# Reshaping a nanobody against a phosphodiester glycosidase domain-containing protein

A tryptophan, with a glutamate and an arginine for neighbours, offers its broad ring at the binding site of this target, a phosphodiester glycosidase domain-containing protein from Catenulisporales.

Target sequence: MTNTGTGWRLSDADDAGVGYDGEQARRLIGSRFAWATAETWFAADDGRRLGVVTNGARAMVILVNGDDDPGEHLAAFGAEGESCGYILANGQSDTYADRDTVPLDTAGRAVAHLIDHGTWPDDVGVIADRGDPT

Starting nanobody: QVQLVESGGGLVQPGGSLRLSCAASRSLSAFYISGWYRQAPGKERESVASHSRFGRPNYADSVKGRFTISRDNAKNTVYLQMNSLKPEDTAVYYCTTFDLFTREYSWGQGTQVTVSS

Computed backbone of the complex, before any changes:
């Protein structure tokens, strides 16, 4: 368990409670797709939760600040089309617009930055899901 | 956890339509998958439709083209529009949410849909 001041812990059933720094999280996210372990979840001591769902090439990355927060997600502005193969914990296979996801390497880097620094990298798009639903 | 209250069930003739509503007790983040299950007498409960916040809706083959799931995030409400109803659609319909983080389902109490002439 690492305690580099981040307070982020893995919350998946297999490794619940294990502390992660950014490099450990990036490495984990990059290796999860094999064997239908497409999801990676972290919880911070302050109530924030971070989720990553990958299809092996891209990832949906979501951060919420608490239980009632709609949250925010990473975006690839300008990306067109959609990709499938995002297998969720209930067995459902999702298709997401590529605009609402990022390449897997980008997801790993962005999550590592968030864990280590508390912010997203400047070069990654973010969409606030707390905004106007229209 | 999340409390779910269904409404809109009833008796309808074959070929008719119904719209089910499900009010959630709080705002649902992208970590929740909204869904509808149904259970006919003597049968196992089966998934009818599911919808994550950013994903495309998923449907059981038996309802594709006839049923539409949708959500209104501002009202914390999930809908199931059921068209071209058949006697085989007769069941208790349950609204569900699945929390991806906790891996827990929340269920409503169910609403009866009866399709008969």

All structures and binding effects described here are computed rather than measured. Numbering runs sequentially along each chain, not by an antibody scheme. Substituted residues are the nanobody's, and the partners they contact are the target's. Each round modifies the current lead, initially the starting nanobody, and substitutions carry forward only where stated.

## Round 1: Gly55Leu

Gly55 in CDR2 grazes the target's Asp94, Thr95 and Tyr96. What happens when it acquires a leucine side chain?

Result: Predicted binding is greatly reduced, and no reliable complex emerges. The loop probably needs glycine's small size or backbone freedom beside this strand.

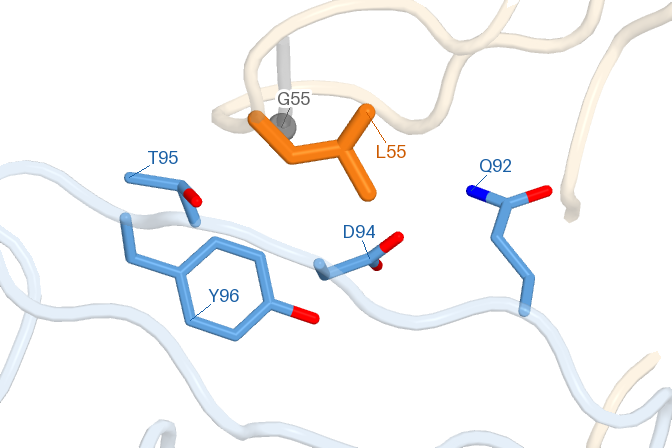
Gly55Leu, with the old residue gray, the new one orange, and target Gln92, Asp94, Thr95 and Tyr96 blue. Here and below, any dashes link polar atoms that lie close in one sampled model; a bond that most other predictions lack is treated as absent in the text.

## Round 2: Ile33Phe, Phe54Thr and Leu100Tyr

Ile33 (CDR1) rests on target Leu88 and Gln92; Phe54 (CDR2) on Met60, His73, Tyr96 and Asp129; and Leu100 (CDR3) on Trp41 and Leu88. How does redistributing the aromatic rings fare?

Result: There is a large reduction in predicted binding. The nanobody cannot be placed with confidence, perhaps because one contact is hollowed out while two are crowded.

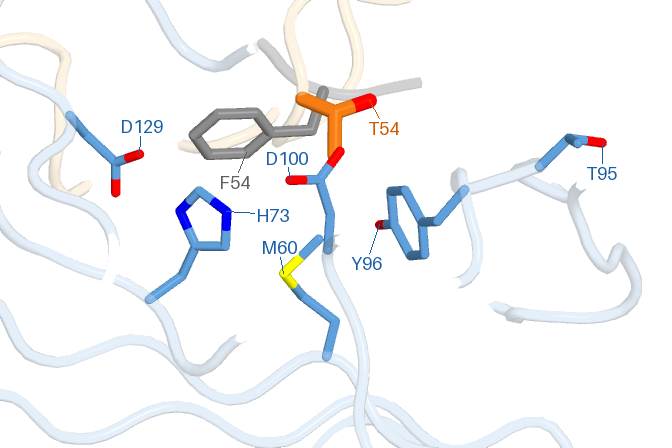
Phe54Thr near target Met60, His73, Tyr96 and Asp129.

## Round 3: Ser52Arg and Phe54Tyr

In CDR2, Ser52 hydrogen-bonds to target Asp94, while Phe54 occupies the Met60, His73 and Tyr96 patch. What do arginine and tyrosine bring?

Result: Predicted binding is reduced. Arg52 trades Asp94 for packing and a hydrogen bond with Tyr96, while Tyr54 leaves Tyr96 and hydrogen-bonds to Asp129. The new bonds may not repay the cost of stripping water from these polar groups.

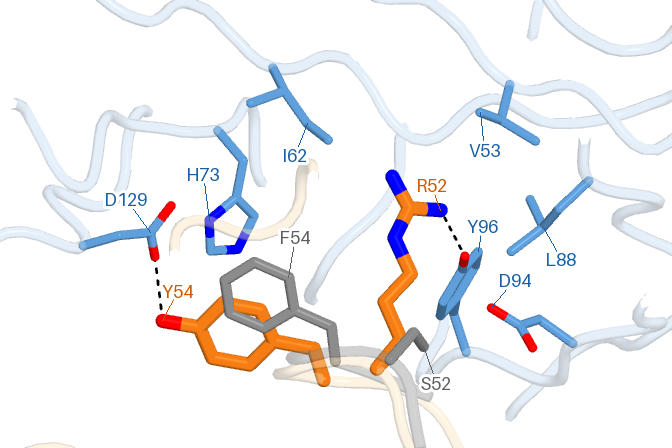
Ser52Arg and Phe54Tyr with target His73, Asp94, Tyr96 and Asp129.

## Round 4: Arg103Ser

Arg103 in CDR3 forms a salt bridge with target Glu39 and leans on Ala89. What follows from a short, neutral replacement?

Result: The substitution reduces predicted binding. Ser103 hydrogen-bonds to Ser11 and the nanobody shifts, gaining some contacts but pulling its Phe31 off target Trp41 and Arg49. Arginine may help set the docking orientation.

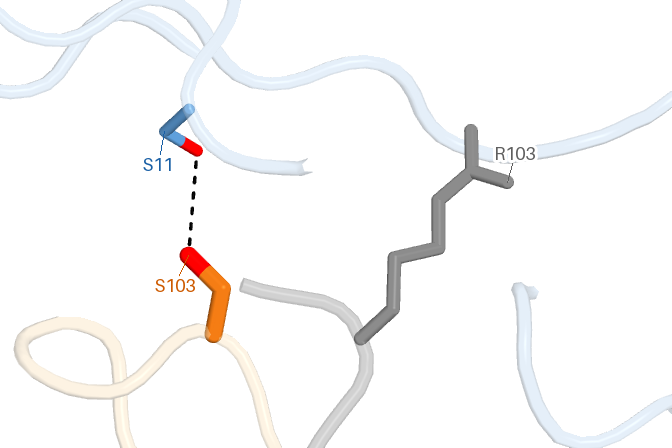
Arg103Ser near target Ser11, with the old binder laid onto the new pose.

## Round 5: Phe31Trp

Phe31 in CDR1 nestles among target Trp41, Arg49, Leu50, Gly51, Ile62 and Val64. How does this patch receive a larger ring?

Result: Predicted binding is essentially unchanged. Trp31 keeps Trp41, Gly51 and Ile62 and exchanges the others for Val53, while the nanobody's Leu100 picks up Ala89. Gains and losses seem to cancel.

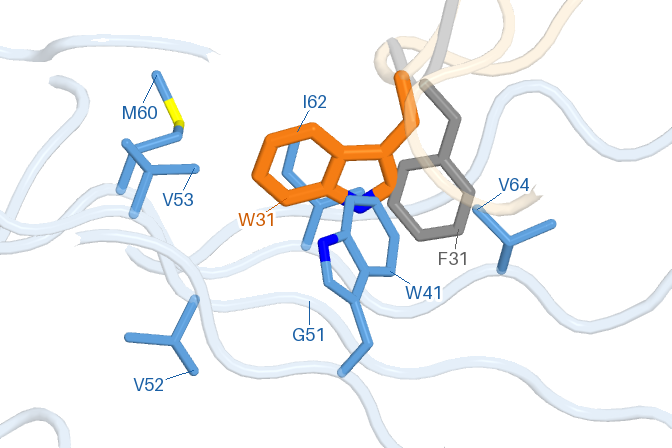
Phe31Trp among target Trp41, Gly51, Val53, Ile62 and Val64.

## Round 6: Phe31Tyr and Arg103Ile

Phe31 sits in that largely nonpolar patch, and Arg103 pairs with target Glu39. What if the first gains a hydroxyl and the second becomes hydrophobic?

Result: Together they reduce predicted binding. The nanobody shifts, leaving Tyr31 without a stable partner, while Ile103 meets Ser11, Trp41 and Arg49. Either substitution could drive the rearrangement, though the shift echoes round 4.

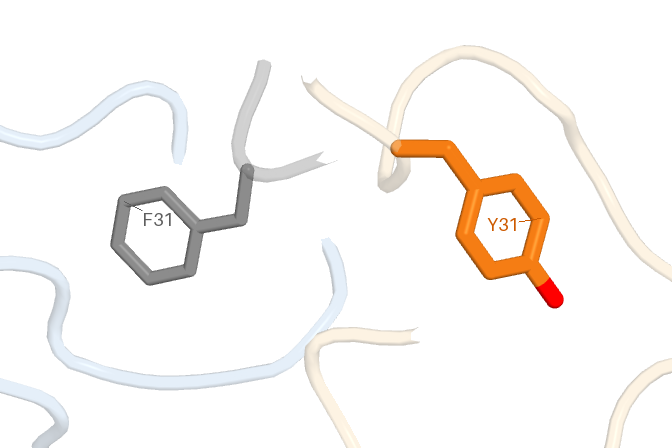
Phe31Tyr, with the old binder laid onto the new pose and no target residue close enough to draw.

## Round 7: Asn58Leu

Asn58 in CDR2 only brushes target Gln92, Ser93 and Asp94. What does a nonpolar side chain of similar size do?

Result: Predicted binding is improved, and Leu58 enters the current lead. It packs against Gln92, although the nanobody's Phe31 loses Gly51. Leucine plausibly covers the glutamine's methylene groups better than a loosely engaged amide does.

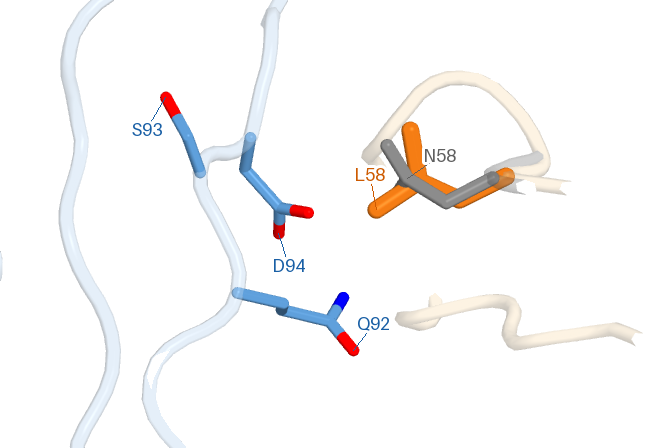
Asn58Leu beside target Gln92, Ser93 and Asp94.

## Round 8: Leu58Tyr

Leu58 now lies against target Gln92. How does tyrosine compare?

Result: Tyrosine reduces predicted binding. It finds no lasting contact, suggesting that its long, rigid ring fits this spot less well than a compact aliphatic group.

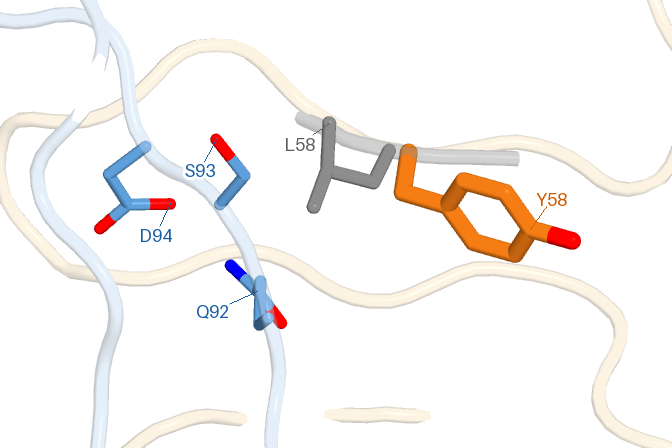
Leu58Tyr beside target Gln92, Ser93 and Asp94.

## Round 9: Ile33Gln, Gly55Ile and Tyr105Gln

Ile33 contacts target Leu88 and Gln92, Gly55 skims the Asp94 to Tyr96 strand, and Tyr105 in CDR3 grazes Asn90. What comes of replacing all three?

Result: Predicted binding is sharply reduced, with no dependable docking arrangement. Losing Gly55 is a likely cause given round 1, though a polar residue at 33 may contribute.

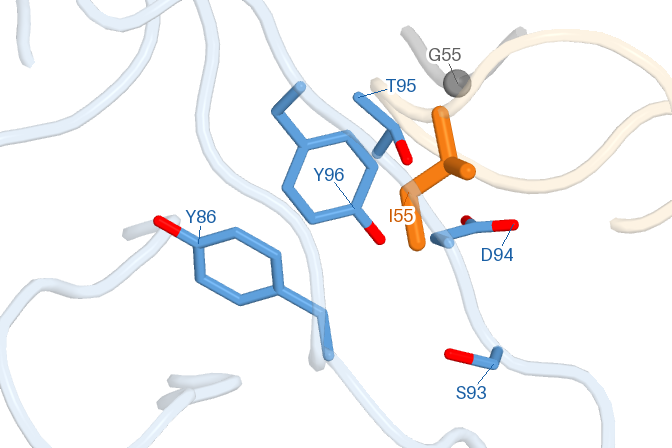
Gly55Ile laid onto the earlier design's pose, near target Asp94, Thr95 and Tyr96.

## Round 10: Ser52Arg and Leu58Ser

Ser52 hydrogen-bonds to target Asp94, and Leu58 covers Gln92. What happens when one grows and the other shrinks?

Result: The pair greatly reduces predicted binding. No trustworthy complex is modelled, possibly because two holds on the same target strand disappear together.

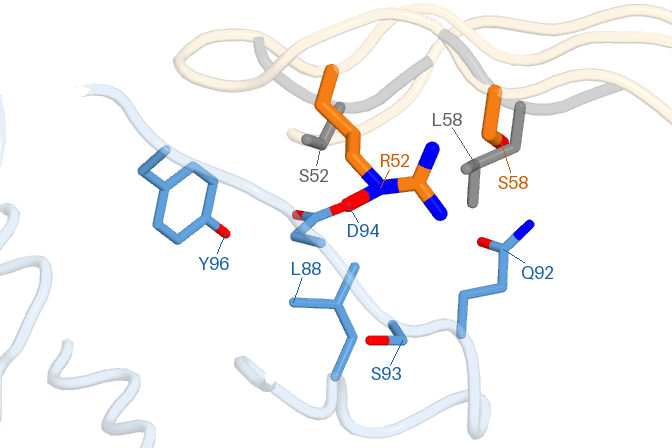
Ser52Arg and Leu58Ser with target Gln92, Asp94 and Tyr96.

## Round 11: Ser52Gln, Arg56Pro and Phe98Met

Ser52 bonds to target Asp94, and nearby Arg56 makes a salt bridge with Glu82 and a backbone hydrogen bond with Thr95. Phe98 in CDR3 rests on Ala89 and Asn90. How does this trio of substitutions fare?

Result: Predicted binding is strongly reduced, and the nanobody's placement becomes uncertain. Proline is a suspect because it lacks both the charge and a backbone NH, but its effect is not isolated.

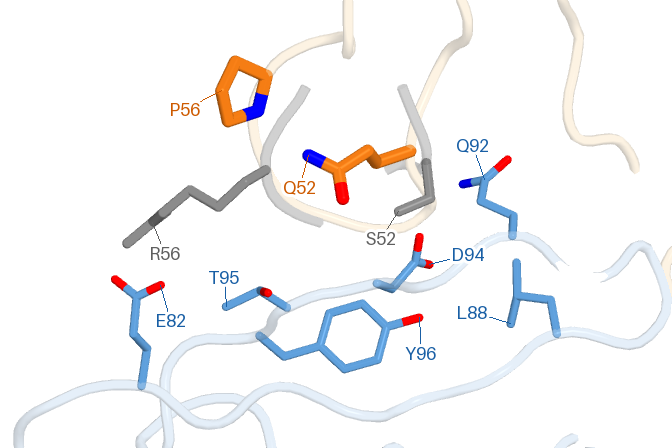
Ser52Gln and Arg56Pro with target Glu82, Asp94 and Thr95.

## Round 12: Ser52Tyr and Phe54Trp

Ser52 engages target Asp94, and Phe54 touches Met60, His73, Tyr96 and Asp129. What does extra aromatic bulk do?

Result: It leaves predicted binding about unchanged. Tyr52 meets Leu88 and Tyr96, and Trp54 exchanges Asp129 for Ile62. Losses elsewhere, including the backbone bond from nanobody Arg56 to Thr95, may offset the new packing.

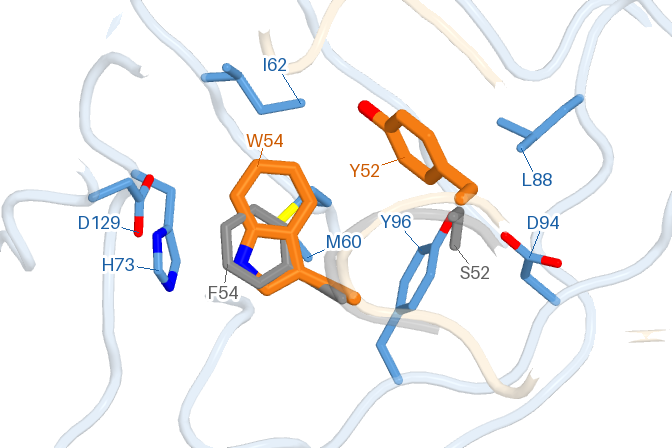
Ser52Tyr and Phe54Trp among target Met60, Ile62, His73, Leu88 and Tyr96.

## Round 13: Arg26Ser and Phe54Arg

In the current lead, Arg26 of CDR1 pairs with target Asp67, while Phe54's patch includes Asp129. What if the positive charge moves from 26 to 54?

Result: Predicted binding is greatly reduced. Ser26 has no stable contact, while Arg54 keeps Met60, His73 and Tyr96 and forms a salt bridge with Asp129. That bridge apparently cannot make up for losing both the old one and an aromatic ring.

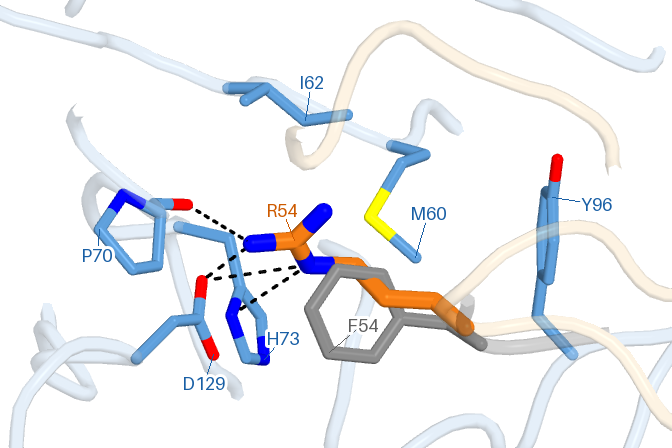
Phe54Arg among target Met60, His73, Tyr96 and Asp129.

## Round 14: Leu100Ile

Leu100 spans target Trp41 and Leu88. Does moving its branch point matter?

Result: A large reduction in predicted binding follows. Ile100 touches only Trp41, nanobody Ile33 loses Gln92, and nanobody Arg56 loses its backbone bond to Thr95. Branching next to the backbone may disturb how the loops sit, though the contacts hardly explain so large an effect.

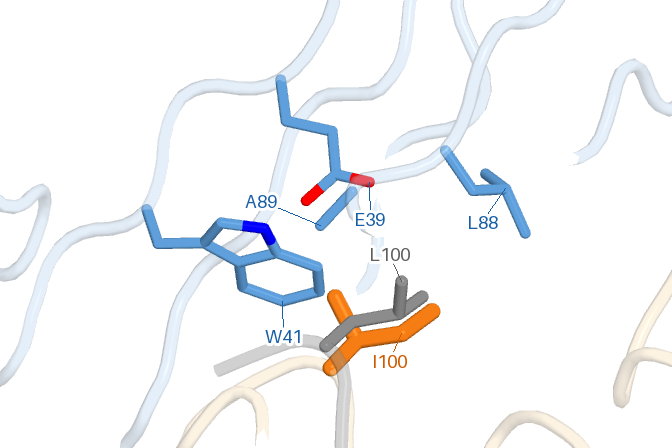
Leu100Ile near target Glu39, Trp41, Leu88 and Ala89.

## Round 15: Ser29Gly and Tyr105Gln

Ser29 in CDR1 touches target Pro70, and Tyr105 only just reaches Asn90. What does trimming both do?

Result: Predicted binding stays roughly unchanged. Neither new residue holds a contact, and nanobody Phe54 gains Ile62. The two original side chains probably contribute little.

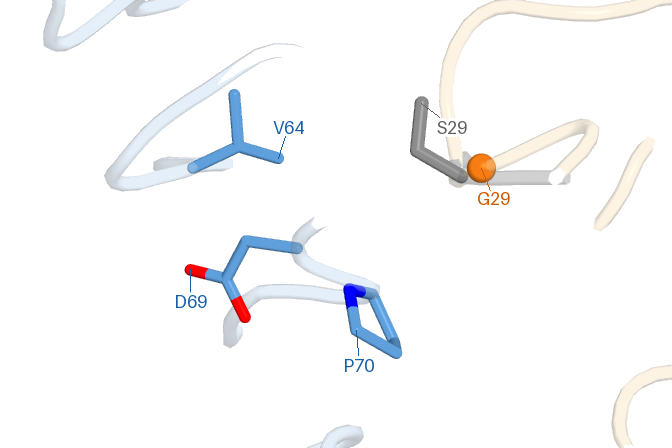
Ser29Gly near target Val64, Asp69 and Pro70.

## Round 16: Leu58Ile

Leu58 rests on target Gln92. How does its isomer behave here?

Result: Isoleucine leaves predicted binding effectively unchanged, so the current lead keeps leucine. Ile58 also covers Gln92, suggesting that either compact aliphatic shape serves.

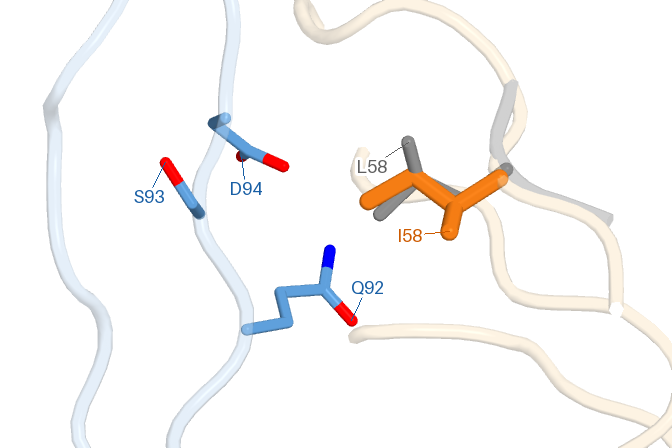
Leu58Ile beside target Gln92, Ser93 and Asp94.

## Round 17: Phe31Ile and Arg53Lys

Phe31 contacts target Trp41, Arg49, Ile62 and Val64, while Arg53 in CDR2 leans on Asp129 and hydrogen-bonds to its backbone. What do two smaller side chains do?

Result: Predicted binding is improved, and both join the current lead. Ile31 retains all but Ile62, and Lys53 merely brushes Pro70 and Asp129. Elsewhere in the nanobody, Arg26 packs against Asp67 and Ser27 gains hydrogen bonds to Asp68, while Leu100 loses Leu88 and Arg103 loses its bridge to Glu39. CDR1 may settle closer to the target's acidic loop, but neither substitution can be credited alone.

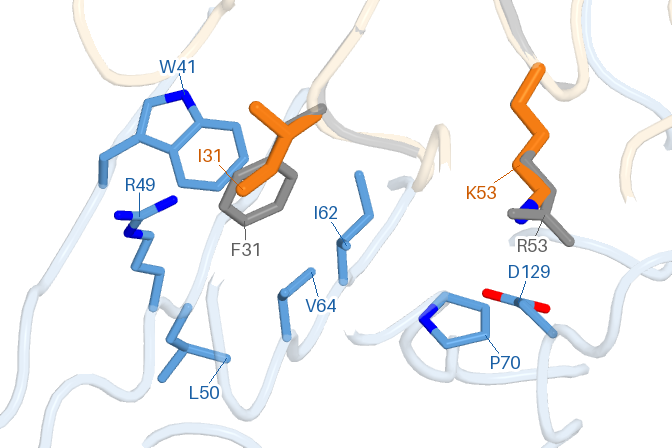
Phe31Ile and Arg53Lys with target Trp41, Arg49, Val64, Pro70 and Asp129.

## Round 18: Ser29Asn, Ser34Thr and Leu100Arg

Ser29 touches target Pro70, Ser34 in CDR1 has no regular partner, and Leu100 now rests only on Trp41. What follows from enlarging all three and adding a charge?

Result: The combination improves predicted binding and is carried forward. Arg100 lies along Glu39, Trp41 and Leu88 and forms a salt bridge with Glu39. Asn29 contacts Val64 and Pro70 and hydrogen-bonds to the Asp69 backbone, Thr34 remains unengaged, and nanobody Ser27 loses some contacts. Arginine's unbranched stem probably supplies packing while its tip reaches the acid, although Asn29 could equally account for the gain.

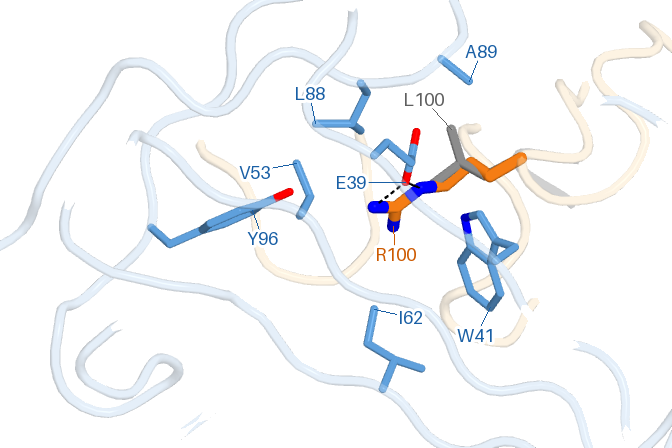
Leu100Arg among target Glu39, Trp41, Leu88 and Ala89.

## What this target wants from a binder

The best design comes from round 18 and carries Ser29Asn, Phe31Ile, Ser34Thr, Arg53Lys, Asn58Leu and Leu100Arg. Its predicted binding is greatly improved over the start, and its interface is modelled with confidence.

Final nanobody: QVQLVESGGGLVQPGGSLRLSCAASRSLNAIYITGWYRQAPGKERESVASHSKFGRPLYADSVKGRFTISRDNAKNTVYLQMNSLKPEDTAVYYCTTFDRFTREYSWGQGTQVTVSS

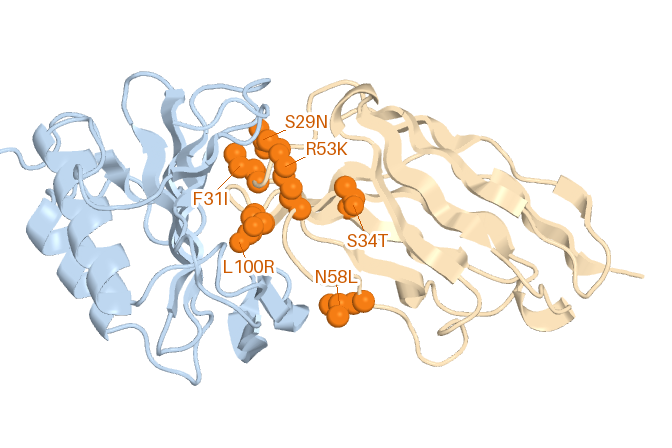
The final complex, with the target pale blue, the binder pale orange, and side chains that differ from the start as orange spheres.

The predictions favor surrounding target Trp41 with nonpolar surface from nanobody Ile31, Phe101 and the stem of Arg100, while nanobody Ile33 and Phe98 cover the target's Leu88 to Gln92 stretch. In CDR2 they favor an aromatic ring at 54 against target Met60, His73 and Tyr96, and leucine or isoleucine at 58 against Gln92. Asn58Leu is the only predicted gain traced to a single substitution.

Around this packing, the favored design meets the target's acids with arginines: nanobody Arg26 with Asp67, Arg56 with Glu82, Arg100 with Glu39 and Arg103 with Asp14. Its small polar residues add hydrogen bonds, from Asn29 to the Asp69 backbone, Ser50 to Gln92 and Ser52 to Asp94.

The predictions argue against a bulky replacement for Gly55, tyrosine at 58, isoleucine at 100 and serine at 103. Arginine at 52, proline at 56 and nonaromatic residues at 54 also look unfavorable, though they appear only alongside other substitutions. Chemical similarity alone is a poor guide, since the same leucine-to-isoleucine substitution is predicted to be harmless at 58 and very costly at 100.